The target was the LexA repressor.

Target sequence: MTKLSKRQLDILRFIKAEVKSKGYPPSVREIGEAVGLASSSTVHGHLARLETKGLIRRDPTKPRAIEILDEEVDIPQSQVVNVPVIGKVTAGSPITAVENIEEYFPLPDRMVPPDEHVFMLEIMGDSMIDAGILDKDYVIVKQQNTANNGEIVVAMTEDDEATVKRFYKEDTHIRLQPENPTMEPIILQNVSILGKVIGVFRTVH

Starting minibinder sequence: RDLEELRRAMKRFLRFAERELRRAAEAGDEEAFKRLVERLAEGFMERFTVDDEEEDLFEEYEYVLDMIIHYFKGELRARLAQ

The predicted pose of the binder on its target:
């Protein structure tokens, strides 16, 4: 069986779900929104690959003209997604700039929502110990530039240092709160949110 | 084809894409930025036609390219909100 990427699997799942619920296939734009792709050209590229694999057929002369060719639903139940593990954080660069990526780590696809992007980061220190995040843990981080109060975030401070703390937007400032009673909060006027912590991976020895 | 040559080529493309996206985001022109994103995505998908053995490597870099695009889209949004 030809292996599908997470992106291709998500696209196929969405098309099948939309046809089942609405009785007609989604547009390219709707597919892109559903799987979090910034470019319709990427959606077209994946649709072309799915078509080459014999899983869909398209009629470019018609809107919403995607036909699923395998009527017997044989979508793989699970696959892995190789997510980037960040080795260093560089101010002014994307967190996933190629020079920042140390390796790729396989996660089950169900841990990476279709419309979200995920990276991993090694924790250094004990500032979040009361939240159950320990030194040398890897945190699983959803890429986003906003946060709600009480969320654990990866943030870049004004000193160009990355930190993992609980985020609070208060009346006159932003408070980055350690979950460690021996540590004081960081009070800032501005912060760059790099992502939200959604999981922890730890090898127990 | 040599997987390490493919990896190096995709890394070069991503470095180029990062530079172009940074420049466009700093310029603050939303429509030009959107056109650049489509050109980069199309170029990546067309340049790196891969077989089944290459799919995992391709997907790693396509995923990272999309993350870079989302990062600079956020930078542009913040700049336009000022």
């Amino acid at each position: 069986m030809t292996k599908l990427s997470k992106r291709q699997l998500d696209i196929l799942r969405f098309i099948k779900a939309e046809v089942k619920s609405k009785g007609y296939p989604p547009s390219v734009r709707e597919i892109g929104e559903a799987v979090g792709l910034a470019s319709s050209s990427t959606v077209h590229g994946h649709l072309a690959r799915l078509e080459t694999k014999g899983l869909i057929r398209r009629d470019p002369t018609k809107p919403r003209a995607i036909e699923i060719l395998d009527e017997e639903v044989d979508i793989p139940q699970s696959q892995v997604v190789n997510v980037p593990v960040i080795g260093k954080v560089t101010a002014g660069s994307p967190i996933t700039a190629v020079e920042n990526i140390e390796e790729y780590f396989p996660l089950p696809d169900r841990m990476v929502p279709p419309d979200e992007h995920v990276f991993m980061l090694e924790i250094m220190g004990d500032s979040m110990i009361d939240a159950g995040i320990l030194d040398k843990d890897y945190v699983i981080v959803k890429q986003q530039n906003t946060a709600n109060n009480g969320e654990i975030v990866v943030a870049m401070t004004e000193d160009d240092e990355a930190t993992v703390k609980r985020f609070y937007k208060e009346d006159t400032h932003i408070r980055l709160q350690p979950e460690n009673p021996t540590m004081e909060p960081i009070i800032l006027q501005n912060v760059s949110i790099l992502g939200k912590v959604i999981g922890v991976f730890r090898t127990v020895h | 084809r040599d997987l390490e040559e493919l990896r190096r080529a995709m890394k070069r493309f991503l470095r180029f894409a990062e530079r172009e996206l940074r420049r466009a985001a700093e310029a603050g022109d939303e429509e030009a930025f959107k056109r650049l994103v489509e050109r980069l995505a199309e170029g990546f998908m067309e340049r790196f036609t891969v077989d089944d053995e290459e799919e995992d490597l391709f997907e790693e870099y396509e995923y990272v390219l999309d993350m870079i695009i989302h990062y600079f889209k956020g930078e542009l949004r913040a700049r336009l909100a000022q």

All structures and effects on binding described here came from computation and have not been tested in the lab.

## Design 1: I69->N

After I69->N in the binder, the predicted interface was far less stable than with the starting sequence, which remained the parent. I69, in the third helix, had only grazed target A38, and the mutant could not be placed reliably on the target. So slight a contact does not explain so large a drop. Asparagine is polar and a poor helix former, so it may have unsettled the helix that supplied most of the interface.

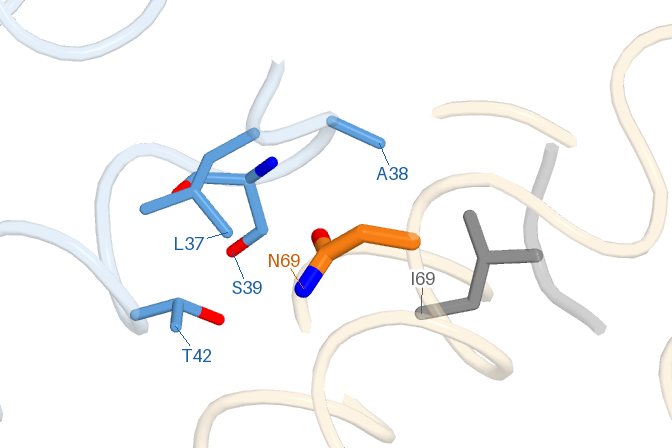
I69->N laid onto the parent's pose near target L37, A38, S39 and T42, with the old side chain in gray, the new one in orange and target residues in blue. Here and below, any dashes link polar atoms that lie close in one sampled model; the text goes by what most predictions agree on, which may be fewer bonds.

## Design 2: F58->V/H70->R

Were the binder to take on F58->V/H70->R, the predicted result would be little change in binding, so the parent was kept. Both positions lay in the third helix. F58 had rested against target R49, which the smaller valine no longer reached. H70 had hydrogen-bonded to the backbone of target G36 and touched A38, whereas arginine lay against target H117 and Q143.

The arginine also hydrogen-bonded to target H117, while binder D66 lost its own bond to that residue. Elsewhere, binder D52 gained a salt bridge to target K53. Gains and losses may simply have canceled.

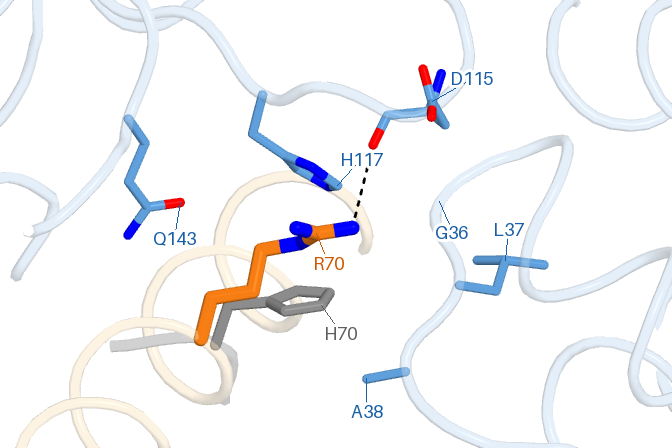
H70->R with target G36, L37, A38, H117 and Q143.

## Design 3: E38->Y/M67->N

E38->Y/M67->N was expected to weaken binding severely and was not kept. No dependable model of the complex emerged. Binder E38, in the second helix, had hydrogen-bonded to target S39, S40 and S41, a polar patch well suited to a carboxylate. Binder M67, in the third helix, had nestled among target P84, T96, H117, F119 and Q143.

Tyrosine could hardly reproduce the glutamate's network, and asparagine lacks methionine's long, flexible, nonpolar side chain. Either change could have been responsible.

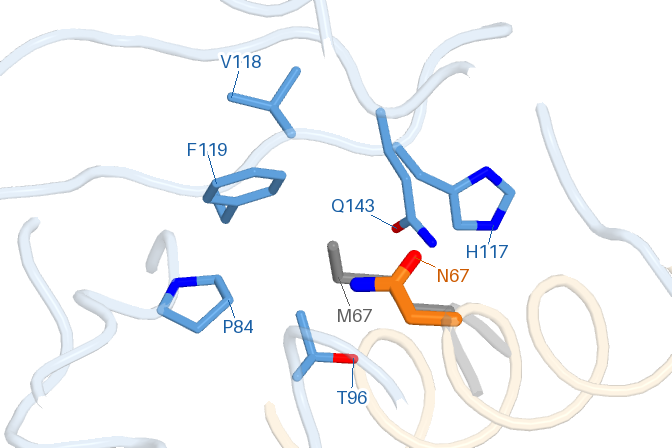
M67->N with target P84, T96, H117, V118, F119 and Q143.

## Design 4: E55->S/E60->Y

The modeled interface after E55->S/E60->Y was much less stable, and the parent stayed. In the binder's third helix, E55 had formed salt bridges with target R49 and K53, while E60 had hydrogen-bonded to target N82 and lain against Y104. The mutant's position on the target was too uncertain to reveal new contacts. Serine removed a charge and some helix propensity, and tyrosine may have crowded the target's strands, but the two effects could not be separated.

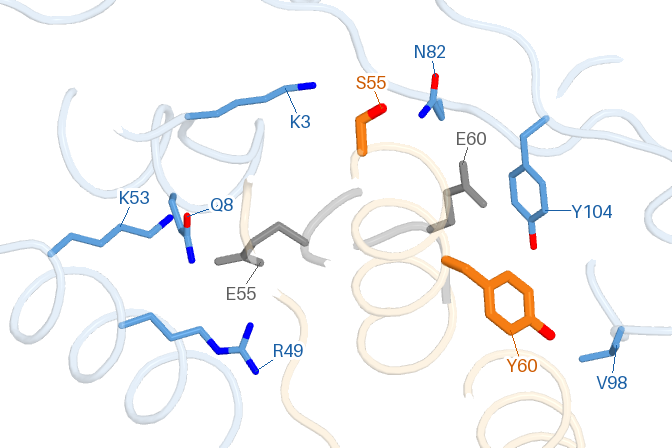
E55->S/E60->Y laid onto the parent's pose near target R49, K53, N82 and Y104.

## Design 5: E62->K

With E62->K, the computed result was essentially no change in binding, and the mutation was set aside. This third-helix residue leaned on target T42 as either glutamate or lysine. Nearby, binder H70 traded target G36 and A38 for Q143, and binder Y63 picked up target V83. Since reversing the charge mattered so little, the contact at position 62 probably did not depend on an acidic group.

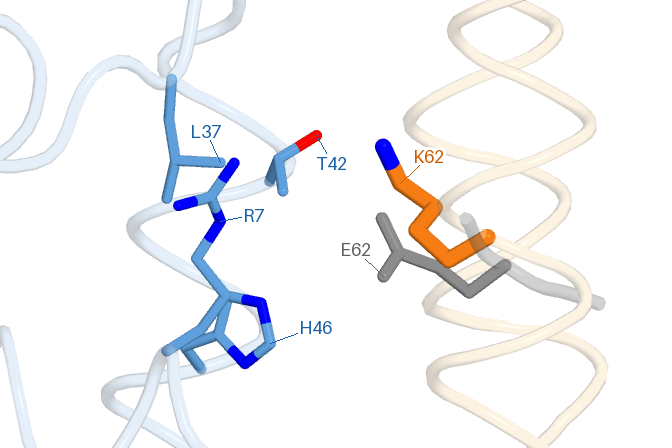
E62->K with target R7, L37, T42 and H46.

## Design 6: G74->H

G74->H was expected to leave binding about as it was, so it was not adopted. The glycine, late in the binder's third helix, had barely reached target N145. Histidine lay against that residue and hydrogen-bonded to it. A polar bond at the rim of an interface competes with water, which may be why the added contact brought no clear benefit.

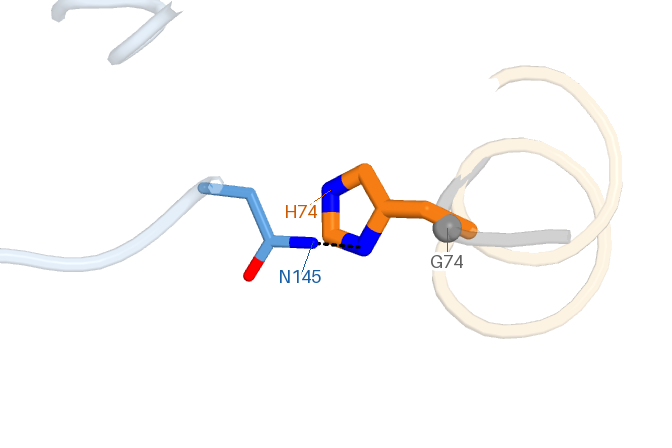
G74->H with target N145.

## Design 7: D52->S/M67->Q

The predicted interface after D52->S/M67->Q was less stable, and the parent was retained. Binder position 52, at the start of the third helix, only brushed target T2 before and after. At binder position 67, glutamine kept target T96 and H117 and found a hydrogen bond to the V118 backbone, but gave up P84, F119 and Q143.

Losing the nonpolar contacts with proline and phenylalanine was the likelier cause. That would also fit the asparagine in design 3, although neither design changed M67 alone.

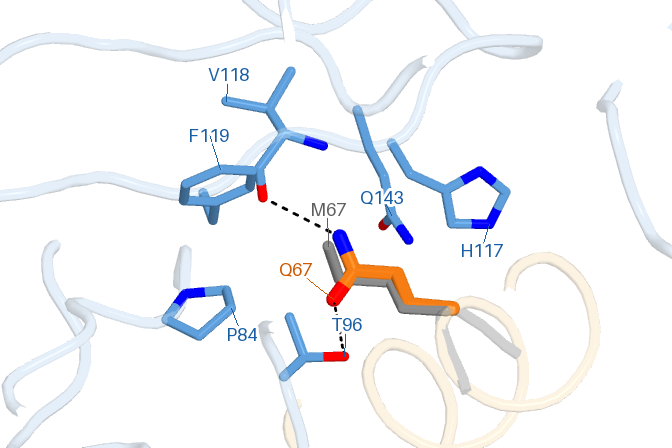
M67->Q with target P84, T96, H117, V118, F119 and Q143.

## Design 8: H70->F

For a binder carrying H70->F, the predicted result was an improvement in binding, and this design became the parent. Phenylalanine gave up histidine's hydrogen bond to the backbone of target G36, but kept contact with A38 and added H117. Binder D66 lost its hydrogen bond to target H117, while binder E59 gained one to the backbone of target R7 and binder E62 met target H46.

A nonpolar ring spanning target A38 and H117 seemed to suit this spot better than a polar group. The arginine in design 2 had also reached H117, but without holding on to A38.

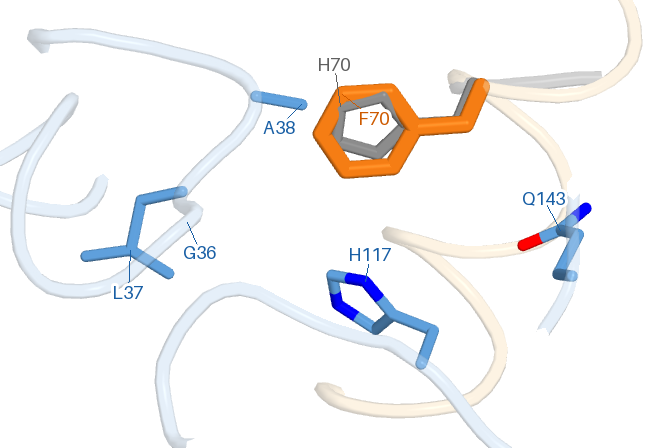
H70->F with target G36, L37, A38, H117 and Q143.

## Design 9: F58->Y

F58->Y was expected to weaken binding sharply and was dropped. Binder F58 had sat against target R49, and with tyrosine there the complex had no convincing arrangement. That contact alone could not explain the result, because valine had lost it in design 2 with little overall effect. The added hydroxyl may have clashed or been buried without a partner, though this remained a guess.

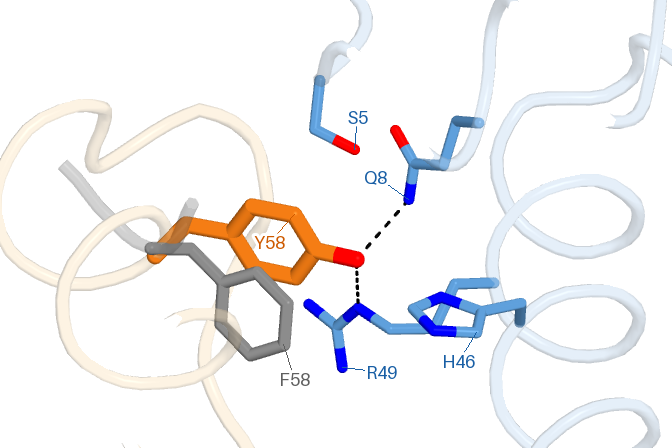
F58->Y with target S5, Q8, H46 and R49.

## Design 10: E55->L/E59->D

The modeled interface after E55->L/E59->D was more stable, and both mutations were carried forward. Binder position 55 exchanged its salt bridges with target R49 and K53 for leucine contacts along target K3, L4 and S5. One helical turn away, the shorter D59 kept hydrogen bonds to target S5 and the K6 backbone, though not to the R7 backbone. Binder M45 took up contact with target R49 as binder F58 let go of it.

Target K6 and R7 begin a helix, where exposed backbone NH groups welcome a carboxylate. Neither mutation could be credited alone, but the salt bridges that design 4 had also removed were evidently replaceable.

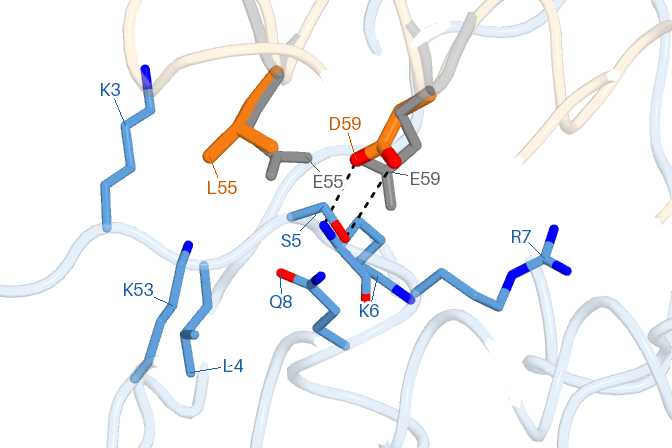
E55->L/E59->D with target K3, L4, S5, K6, R7, Q8 and K53.

## Design 11: R77->E

Were the binder to take on R77->E, its computed binding would be about the same, so the parent stood. Near the end of the third helix, neither arginine nor glutamate made lasting contact with the target. The position probably faced solvent, where either charge could be accommodated.

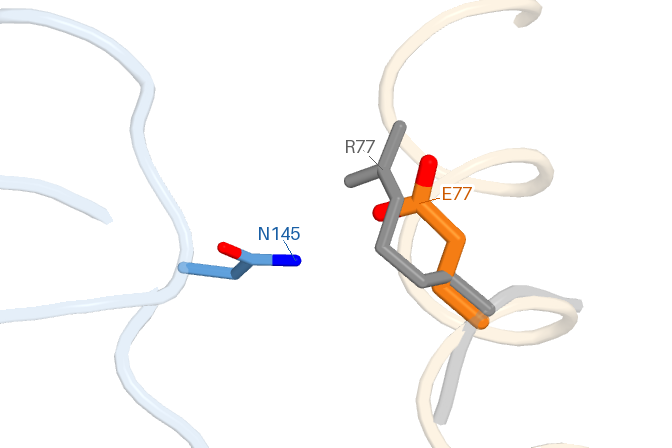
R77->E with target N145.

## Design 12: R15->Y/D66->F

R15->Y/D66->F was expected to weaken binding greatly and was discarded. Binder R15, in the first helix, had formed a salt bridge with target E99. Binder D66, in the third, had formed one with target R7 while touching L37 and H117.

With both replaced by aromatic rings, the binder found no well-defined position on the target. Lost charge pairing, added bulk or both may have been at fault, and the share of each mutation was unknown.

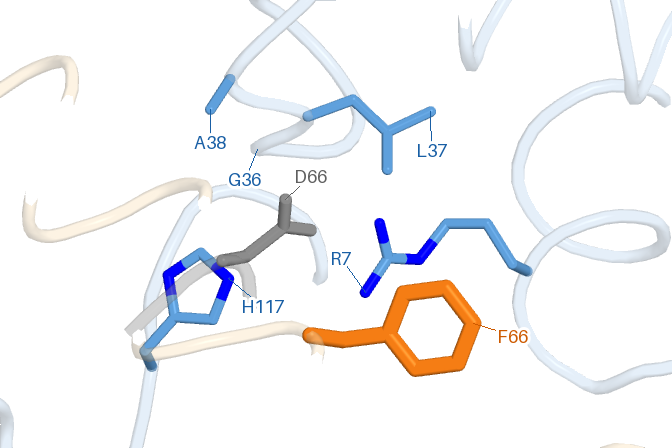
D66->F laid onto the parent's pose near target R7, G36, L37, A38 and H117.

## Design 13: E62->Q/K73->R

The predicted interface after E62->Q/K73->R was more stable, making this design the new parent. Binder E62 had by then been hydrogen-bonded to target H46, and glutamine rested on target T42 instead. Further along the third helix, K73 had lacked a consistent partner, but arginine hydrogen-bonded to the backbone of target A38. Binder D59 also regained the backbone of target R7, and binder D66 shifted from target H117 to A38.

Arginine's guanidinium group is a good donor to backbone carbonyls, and position 62 had been indifferent to charge in design 5. R73 was therefore a plausible source of the gain, though it was never tested alone.

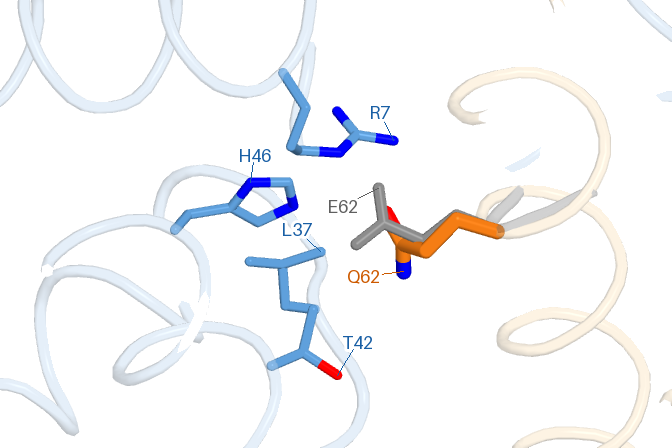
E62->Q with target R7, L37, T42 and H46.

## Design 14: D52->E/L55->F

With D52->E/L55->F, the predicted result was a loss of binding, and neither mutation was kept. Binder E52 still touched target K3 but lacked the aspartate's salt bridge to target K53. Binder F55 met the same target residues as leucine had: K3, L4 and S5.

Binder D59, meanwhile, lost its hydrogen bonds to target S5 and the R7 backbone, and binder Q62 moved from target T42 to H46. The larger side chains may have nudged this end of the helix out of place without reaching any new partners.

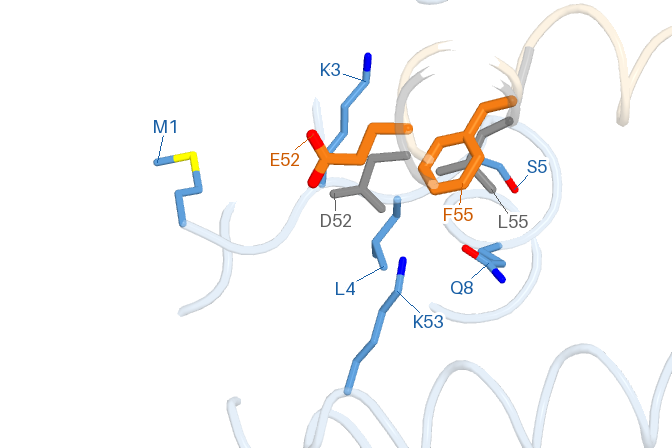
D52->E/L55->F with target K3, L4, S5 and K53.

## Design 15: A41->G

A41->G was expected to improve binding and was kept. This position in the binder's second helix only skimmed target S39, S41 and T42, with or without its methyl group. The gains appeared about a turn away, where binder V37 settled against target A38 and S39, and binder E38 against target S40. Binder Q62 and D66 lost their packing with target T42 and A38, respectively.

Glycine usually costs helix stability, but here removing the methyl may have let the helix approach the target more closely.

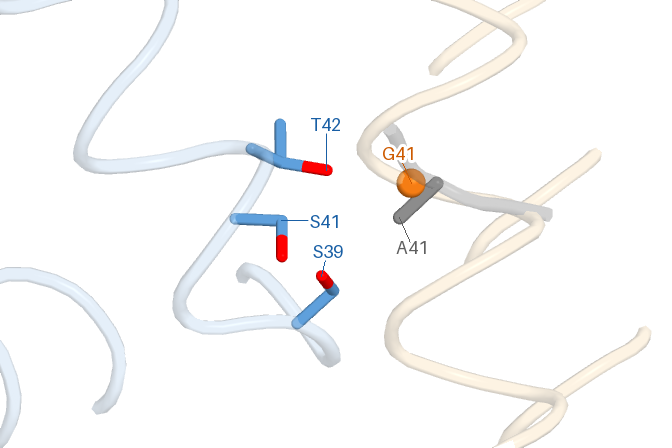
A41->G with target S39, S41 and T42.

## The overall best design

Design 15 was the best of the run, carrying A41->G/E55->L/E59->D/E62->Q/H70->F/K73->R. Its modeled interface was well defined, and its predicted binding was far better than that of the starting binder.

Final sequence: RDLEELRRAMKRFLRFAERELRRAAEAGDEEAFKRLVERLGEGFMERFTVDDEELDLFDEYQYVLDMIIFYFRGELRARLAQ

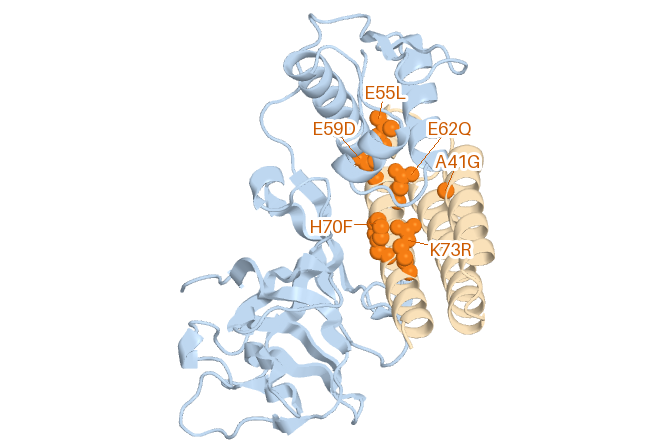
The whole final complex, with the target in pale blue, the binder in pale orange and side chains that differ from the start as orange spheres.

## What the predictions favored for LexA

The binder's third helix carried most of the modeled interface. Its Y63, V64 and M67 covered a largely nonpolar target surface including P84, T96, I101, Y104 and F119, while its I68, Y71 and F72 gathered around target P94. The predictions favored methionine at binder position 67, phenylalanine at 70 against target A38 and H117, and, alongside D59, leucine at 55 against target K3 to S5.

The favored designs also placed acidic side chains at specific polar sites: binder E38 at target S39 to S41, D59 at target S5 to R7, E60 at target N82 and D66 at target R7. Binder R15 paired with target E99, and R73 reached the backbone of target A38. On the second helix, binder M45 lay against target T42, G45, H46 and R49, and position 41 did better as glycine than as alanine.

The predictions argued most directly against asparagine at binder position 69 and tyrosine at 58. Paired mutations also cautioned against polar amides at 67, extra bulk at 52 and 55, and aromatic rings in place of the charged residues at 15, 38, 60 and 66. Reversing the charge at 62 or 77, or adding a rim hydrogen bond at 74, made little difference to predicted binding.